User: Which surface of bacterial glutaredoxin does this antibody Fv cover?

Target: MPPVVIYTTAWCPYCIRAKQLLQRKGVDFQEIACDGKPELRAELARKAGSTTVPQIWIGETHVGGCDDLHALERAGKLDALLSA

Starting design: VH: EVKLLESGGGLVQPGGSQKLSCAASGFTDNYFWMSWVRQAPGKGLEWIGEINEDGTTTNYTPSLKDKFIISRDNAKNTLYLQMSKVRSEDTALYYCARPDESGRYYWGQGTTLTVSS VL: DIVMTQAAFSNPVTLGTSASISCRSSKSFSDSLALKLLYWYLQKPGQSPQLLIYQLSKRASGVPDRFSSSGSGTDFTLRISRVEAEDVGVYYCAQALDLPHTFGGGTKLEIK

The two are predicted to dock like this:
């Protein structure tokens, strides 16, 4: 299973919804909390092209946010990405 | 001083339009979701909708989706609510709200829209 | 839409005693992450709402420890120990589990 990383803030329901989906898939994800850390928002701008949260990587693949993660699941593509 | 200040309320005729503003000042991090919530006189709180950090995603209460448009201008640190086709049941105190990075949650004082013929 | 149901009034309480405010959801908060999407707000007379509890049980900054919250499934309780006069107001539960986000109808805390 490739490493899974999610950038979050504490006051973000969509971060929680994204984590719920990953948890249902049995993923042991690494969470990077951005609260009070503007350098992490700047990192997101460089790596993701966006400062919004959540932001999710599966291995080297930038999935995007909560909606993007759920779109992969609805398309039946999330399991394959988690198995690569 | 951290502050949210709503404005743009007032008296509007049924079927009319109005644009509300919410000016945010004093926040150290402006990349947070912001929300509109309203409260009709003597009633509880009703979530209107929200907008994400860069304005690319909005979500609405479904009955309001075709009447209300939420937008933001991050250069001005201002949230907007464009209302159209207003009816008497849209009479309410309109609040904006957002969190900060330390777990505090801020509400403005609200601005009152009155829809009356 | 998830309906959050609250009684409109609490039983009147004597200052210094405990009060409980219940909230029932039409949809189960089915796991520990879902439970983090339950919130409590207080609106004191003539004021804007203020966040009291987030993520089910975490007190917002500046909220005294006599406020606590618990629950699971569909049933949630805000508990106020040693009620003070400043606690008078309307208490709302809220959910961000599904869109649209919704508030309960509010429960007015009354002092005898």
């Amino acid at each position: 299973m490739p490493p899974v990383v999610i950038y979050t803030t504490a006051w973000c329901p969509y971060c929680i919804r994204a984590k719920q989906l990953l948890q249902r898939k049995g993923v042991d994800f690494q969470e990077i909390a951005c609260d009070g850390k503007p350098e992490l928002r700047a990192e997101l701008a460089r790596k993701a092209g966006s400062t919004t949260v959540p932001q999710i990587w599966i291995g080297e693949t930038h999935v995007g946010g909560c909606d993007d993660l759920h779109a992969l699941e609805r398309a039946g593509k999330l399991d394959a990405l988690l198995s690569a | 001083e951290v502050k949210l200040l709503e404005s743009g309320g007032g008296l509007v005729q049924p079927g009319g339009s109005q644009k509300l503003s919410c000016a945010a000042s004093g926040f150290t991090d402006n990349y947070f979701w912001m929300s509109w919530v309203r409260q009709a006189p003597g009633k509880g709180l009703e979530w209107i909708g929200e907008i994400n950090e860069d304005g690319t995603t909005t979500n609405y209460t479904p009955s309001l989706k075709d009447k209300f448009i939420i937008s933001r201008d991050n250069a001005k640190n201002t949230l907007y609510l464009q209302m159209s086709k207003v009816r008497s049941e849209d009479t309410a105190l309109y609040y904006c709200a957002r969190p900060d990075e330390s777990g505090r949650y801020y509400w403005g004082q609200g601005t009152t829209l009155t829809v009356s013929s | 839409d998830i309906v959050m149901t609250q009684a409109a009034f609490s039983n009147p309480v004597t200052l210094g005693t405990s009060a409980s405010i219940s909230c029932r959801s039409s949809k189960s908060f089915s796991d520990s992450l879902a439970l983090k999407l339950l919130y409590w707000y207080l609106q004191k007379p003539g004021q804007s709402p203020q966040l009291l509890i987030y993520q089910l049980s975490k007190r917002a900054s500046g909220v005294p420890d006599r406020f606590s919250s618990s629950g699971s499934g569909t049933d949630f309780t805000l508990r106020i120990s040693r009620v003070e006069a400043e606690d008078v107001g309307v208490y709302y539960c809220a959910q961000a589990l599904d869109l649209p986000h919704t508030f309960g109808g509010g429960t007015k805390l009354e002092i005898k």

Expert: It covers the loop carrying Trp11, the helical stretch from Pro13 to Gln23, and a neighboring patch that includes Asp35, Gly36, Arg41 and Thr51 to Val53. Binder residues are marked HC or LC for heavy or light chain and numbered sequentially along each chain; unmarked residues are the target's. All structures and binding changes here are computational predictions, not observations. Each trial is compared with the template, the best design so far.

User: What does HC Y31L do?

Expert: It is computed to be neutral, so the template stays. Leucine keeps the contact with Thr51 and adds packing against Arg41. The hydrogen bond to Arg41 comes from the binder's backbone, which may explain why the substitution is tolerated.

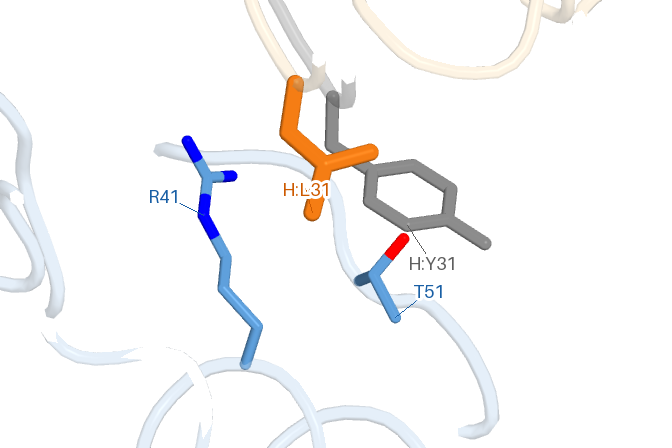
HC Y31L beside Arg41 and Thr51, with the old side chain gray, the new one orange and target residues blue. The close-ups each come from a single predicted structure, whose polar contacts are dashed; the text counts only contacts that most of the models share.

User: And LC Y39N?

Expert: Predicted binding is about the same, and the substitution is not kept. The tyrosine lies against Trp11, whereas the shorter asparagine hardly reaches it, suggesting that this ring contact contributes little.

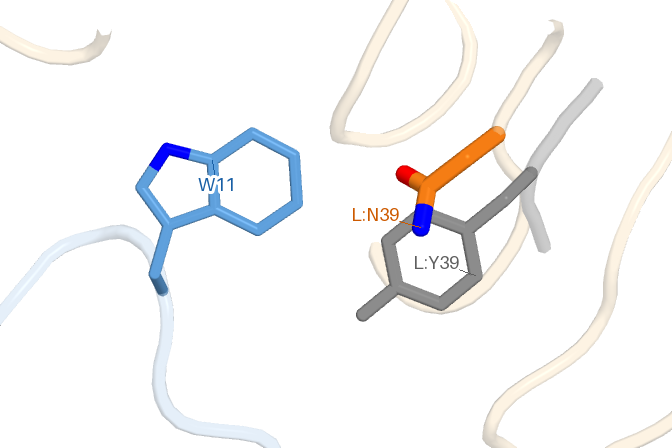
LC Y39N beside Trp11.

User: What about LC L37W?

Expert: It is strongly disfavored by the calculation. The leucine in CDR-L1 rests on Pro13 and Ile16, and with tryptophan the complex cannot be modelled reliably. The large ring may not fit against the helix.

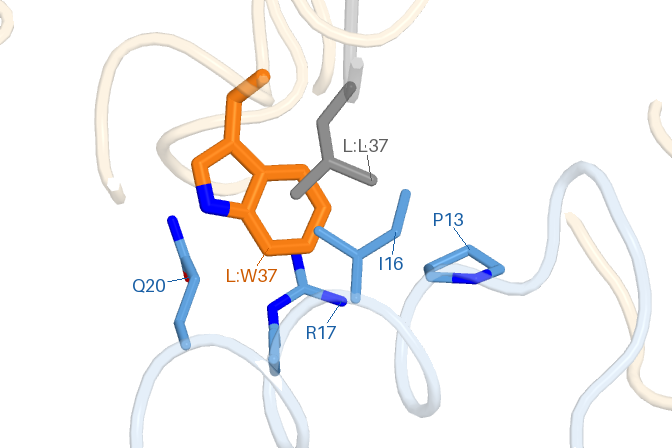
LC L37W with Pro13, Ile16, Arg17 and Gln20.

User: How does HC E53H/LC D31H fare?

Expert: The pair is expected to hurt greatly. In the template, HC Glu53 forms a salt bridge with Arg41 and a hydrogen bond to the Val53 backbone, while LC Asp31 bonds to Gln20. The variant has no dependable pose. Losing the acid beside Arg41 is a plausible cost, but the two effects cannot be separated.

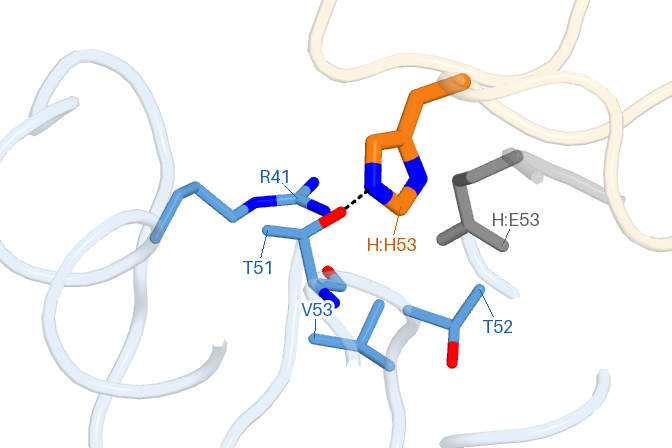
HC E53H with Arg41, Thr51, Thr52 and Val53.

User: What happens with LC L33H/L99A?

Expert: This is predicted to impair binding severely. LC Leu33 lies along Lys19, Gln20 and Gln23, while LC Leu99 only grazes Tyr14 and Arg17. Both substitutions remove aliphatic surface, which might matter, but the variant's placement is too uncertain to describe new contacts.

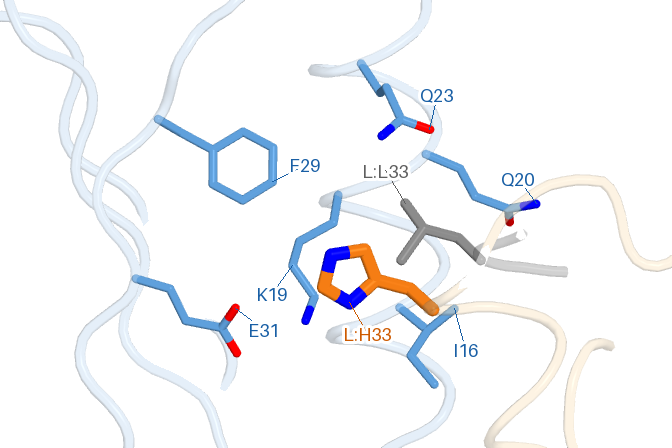
LC L33H laid onto the template's pose, near Ile16, Lys19, Gln20 and Gln23.

User: And LC L33G/D98T?

Expert: It is computed to be unfavorable. Glycine gives up the leucine's packing and only brushes Ile16 and Gln20, although LC Gln55 gains contact with Ile16. LC position 98 stays at the fringe of Arg17 with either side chain. The lost helix packing seems the likelier cause, though this trial does not isolate it.

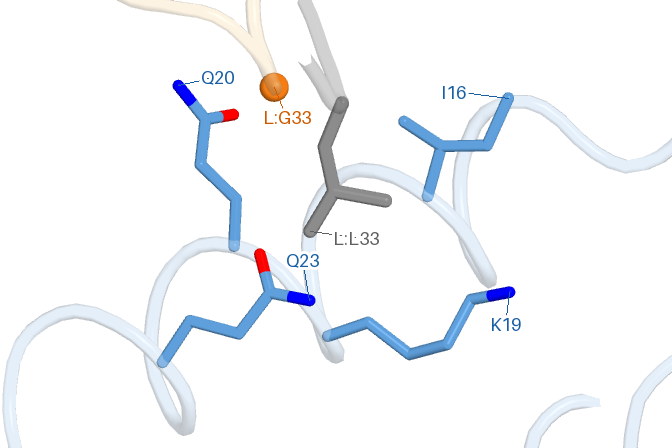
LC L33G with Ile16, Lys19, Gln20 and Gln23.

User: What does HC D54E do?

Expert: It is predicted to improve binding and enters the template. The aspartate in CDR-H2 simply rests against Thr52. Glutamate keeps that contact and adds hydrogen bonds to the side chain and backbone of Thr51, presumably because its extra methylene lets the carboxylate reach them.

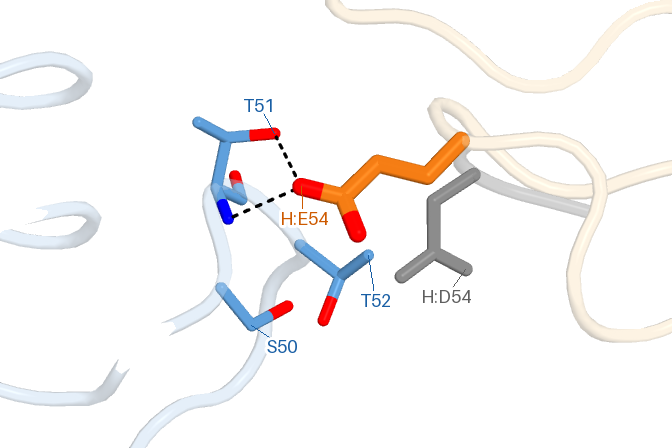
HC D54E with Ser50, Thr51 and Thr52.

User: How about HC E101D/LC Y39R?

Expert: The calculation strongly favors the pair, and both are carried forward. In CDR-H3, the glutamate touches Gly36; the shorter aspartate sits against Asp35 and Gly36 and hydrogen-bonds to the Gly36 backbone. LC Arg39 preserves the tyrosine's packing on Trp11 and adds a hydrogen bond to its backbone. Pairing with exposed backbone groups in these loops probably helps, but neither substitution can take the credit alone.

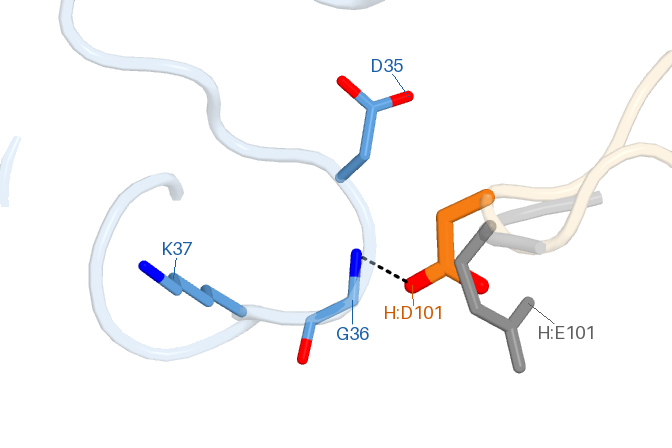
HC E101D with Asp35, Gly36 and Lys37.

User: What comes of HC D100F/LC Y54N?

Expert: It is expected to help, and both join the template. HC Asp100 has no stable target contact, and phenylalanine only skims Gly36. In the framework, LC Asn54 stays against Trp11 as the tyrosine does, while adding a hydrogen bond to the Ala10 backbone.

Elsewhere, HC Asp29 now meets Pro38, and HC Phe32 meets Thr9 and Trp11, while HC Glu50 loses its packing on Tyr14 and HC Glu54 loses contacts with Ser50. The gain could reflect either substitution or this broader resettling.

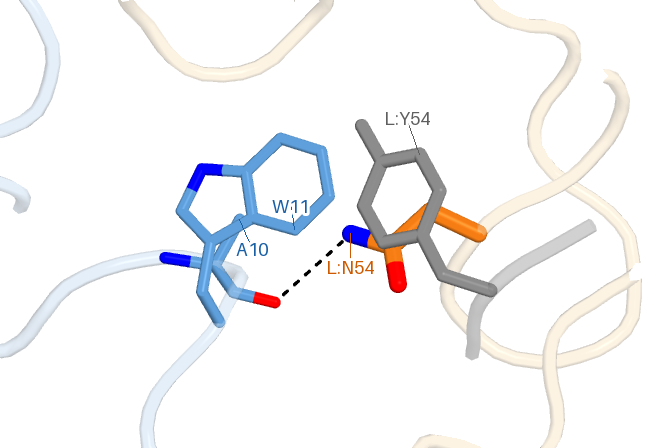
LC Y54N with Ala10 and Trp11.

User: And HC D101Q?

Expert: This is computed to be highly unfavorable. In the current template, HC Asp101 hydrogen-bonds to Trp11 through its own backbone. Glutamine holds no lasting contact, and other binder residues lose packing on Pro38, Thr9 and Asp35. The short acid may support a CDR-H3 shape on which those contacts depend.

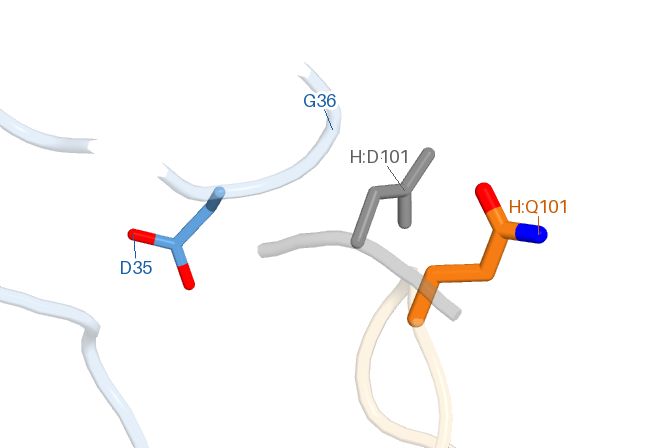
HC D101Q with Asp35 and Gly36.

User: What about HC P99A/LC L33R?

Expert: It is expected to hurt badly. HC Pro99 sits on Trp11, and LC Leu33 now spans Ile16, Lys19, Gln20 and Gln23. No trustworthy pose emerges for the variant. Alanine could loosen CDR-H3, and arginine could bring positive charge near Lys19, but both ideas are conjecture.

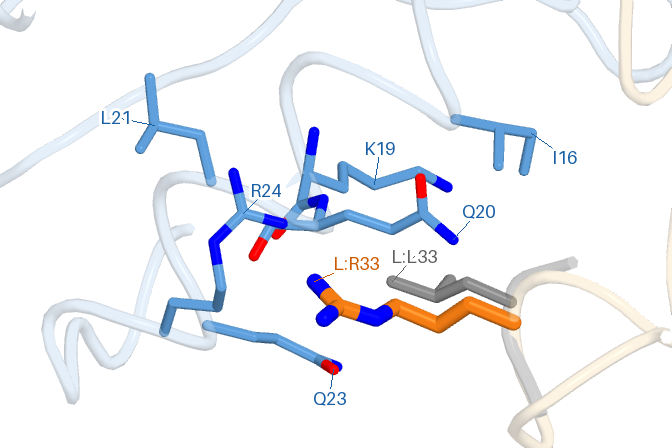
LC L33R laid onto the template's pose, near Ile16, Lys19, Gln20, Gln23 and Arg24.

User: How does HC E53S/LC D31F do?

Expert: The calculation strongly disfavors it. Serine bonds to Thr51 but gives up the Arg41 salt bridge and the Val53 backbone bond. Phenylalanine still touches Gln20 but cannot replace the aspartate's hydrogen bond. CDR-H2 gains bonds to Ser50 and Thr52, while CDR-H1 loses packing on Pro38, Thr9 and Trp11. The new bonds apparently do not compensate for removing both acids.

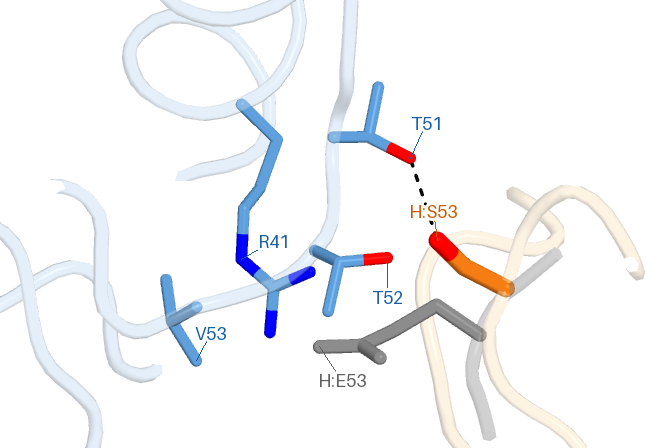
HC E53S with Arg41, Thr51, Thr52 and Val53.

User: What does HC E54N do?

Expert: It is expected to make little difference, so the template keeps glutamate. Asparagine loses both Thr51 hydrogen bonds and scarcely meets Thr52, so the contacts do not explain this result. Those bonds seem dispensable in this template, and may not be the whole reason glutamate is favored over aspartate.

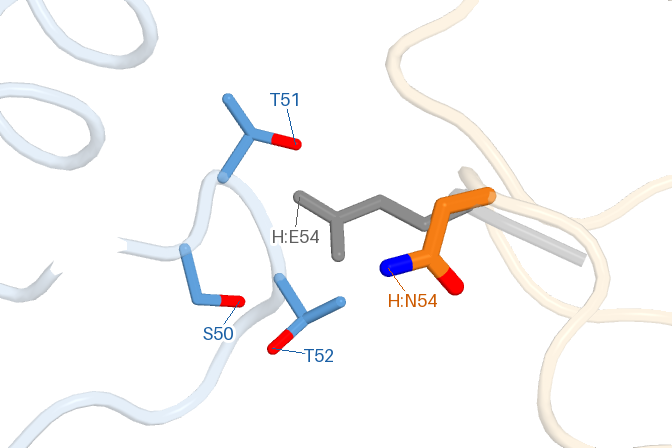
HC E54N with Ser50, Thr51 and Thr52.

User: And LC L33F?

Expert: It is predicted to impair binding sharply. Phenylalanine touches the same four helix residues as leucine. Despite gains at Trp11 and Arg17, however, LC Lys36 leaves Ile16, LC Asn54 loses its Ala10 bond and HC Asp29 leaves Pro38. Accommodating the rigid ring may displace the rest of the binder.

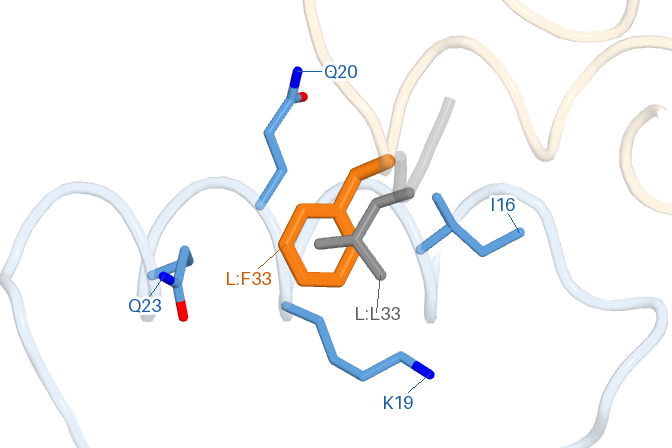
LC L33F with Ile16, Lys19, Gln20 and Gln23.

User: What happens with HC D29Y?

Expert: The substitution is computed to be very unfavorable. Aspartate rests against Pro38, whereas tyrosine finds no steady partner. Its CDR-H1 neighbors lose packing on Thr51, Thr9 and Trp11, while HC Phe100 gains Cys12 and Pro13 and HC Glu50 regains Tyr14. This suggests a shift into a poorer arrangement.

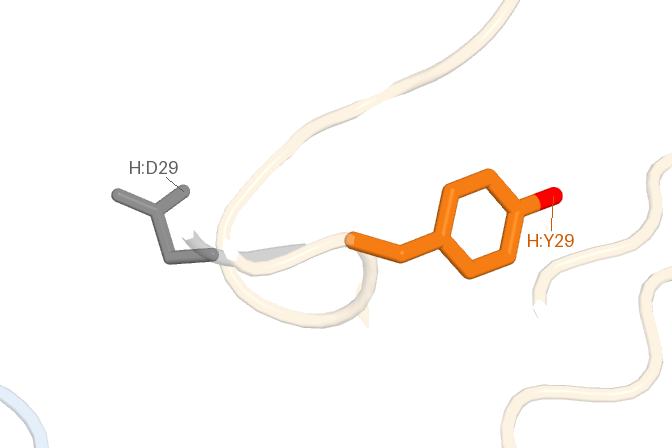
HC D29Y, with the old binder laid onto the new pose and no target residue close enough to draw.

User: How about LC L37F/N54V?

Expert: It is expected to hurt a great deal. Phenylalanine adds Cys12 to the leucine's contacts with Pro13 and Ile16. Valine stays on Trp11 but has no polar side chain to bond with Ala10. LC Arg39 also trades its bond to the Trp11 backbone for packing, and HC Phe32 and LC Lys36 lose contacts. The added packing seems a poor exchange, though either substitution could be responsible.

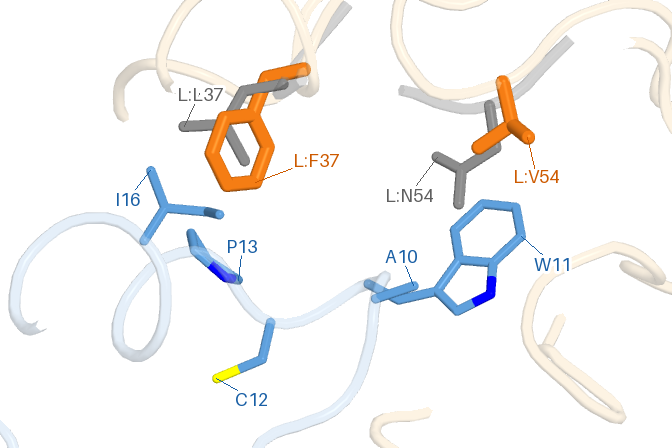
LC L37F/N54V with Ala10, Trp11, Cys12, Pro13 and Ile16.

User: What about HC F32K?

Expert: It is heavily disfavored by the calculation. The phenylalanine lies against Thr9 and Trp11, while lysine instead puts a positive charge near Arg41. Lost aromatic packing and repulsion probably both contribute, and contacts elsewhere with Pro38, Asp35 and Ala10 also disappear.

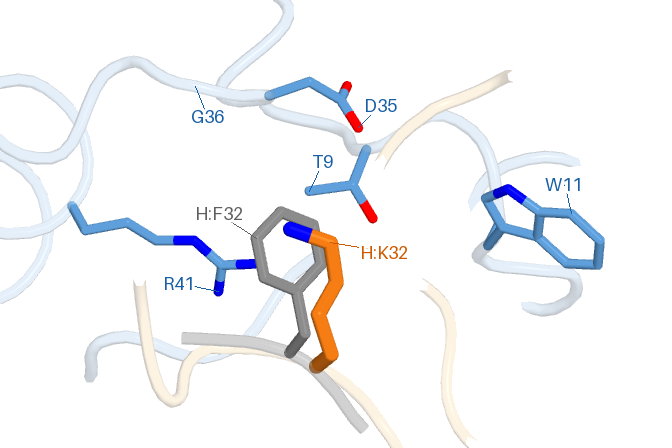
HC F32K with Thr9, Trp11, Asp35, Gly36 and Arg41.

User: And HC D29I?

Expert: It is predicted to impair binding greatly. Isoleucine loses the Pro38 contact, HC Phe32 leaves Thr9 and Trp11, and HC Pro99 also leaves Trp11. New packing appears at Cys12, Pro13 and Tyr14, as with tyrosine. Two differently shaped replacements giving a similar shift suggests that the small, charged aspartate helps position CDR-H1.

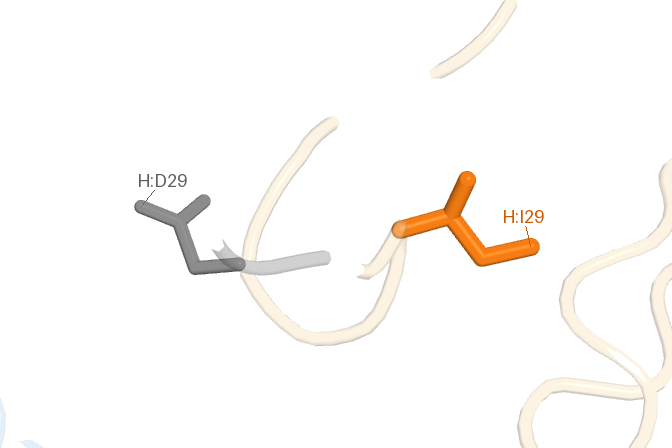
HC D29I, with the old binder laid onto the new pose and no target residue near enough to show.

User: Which design is best overall?

Expert: It is the template carrying HC D54E/D100F/E101D and LC Y39R/Y54N. It is strongly favored over the start by the calculation, and its interface is modelled with confidence.

Final design: VH: EVKLLESGGGLVQPGGSQKLSCAASGFTDNYFWMSWVRQAPGKGLEWIGEINEEGTTTNYTPSLKDKFIISRDNAKNTLYLQMSKVRSEDTALYYCARPFDSGRYYWGQGTTLTVSS VL: DIVMTQAAFSNPVTLGTSASISCRSSKSFSDSLALKLLRWYLQKPGQSPQLLINQLSKRASGVPDRFSSSGSGTDFTLRISRVEAEDVGVYYCAQALDLPHTFGGGTKLEIK

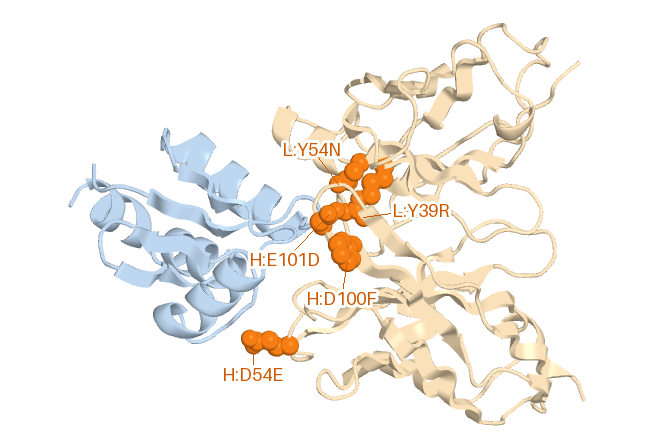
The whole final complex, with the target pale blue, the binder pale orange and side chains that differ from the start as orange spheres.

User: What does this target want from a binder?

Expert: The predictions favor surrounding Trp11 with nonpolar side chains, here HC Phe32, HC Pro99, HC Tyr105 and LC Leu51, while hydrogen-bond donors at LC Arg39, LC Asn54 and LC Gln55 engage the backbone of Ala10 and Trp11. Along the helix, they favor medium-sized aliphatic residues, LC Leu33 and LC Leu37. They also favor short acids at HC Asp29 and HC Asp101, and keeping HC Glu53 facing Arg41 and LC Asp31 facing Gln20, although those last two are only tested together.

There is some freedom at HC position 31, which accepts tyrosine or leucine, and HC position 54, which accepts glutamate or asparagine. The predictions argue against aromatic bulk in place of the two helix-facing leucines, positive charge near Arg41, and larger residues at HC positions 29 and 101. Extra contacts in one place are not expected to help when they cost the packing and backbone hydrogen bonds around Trp11.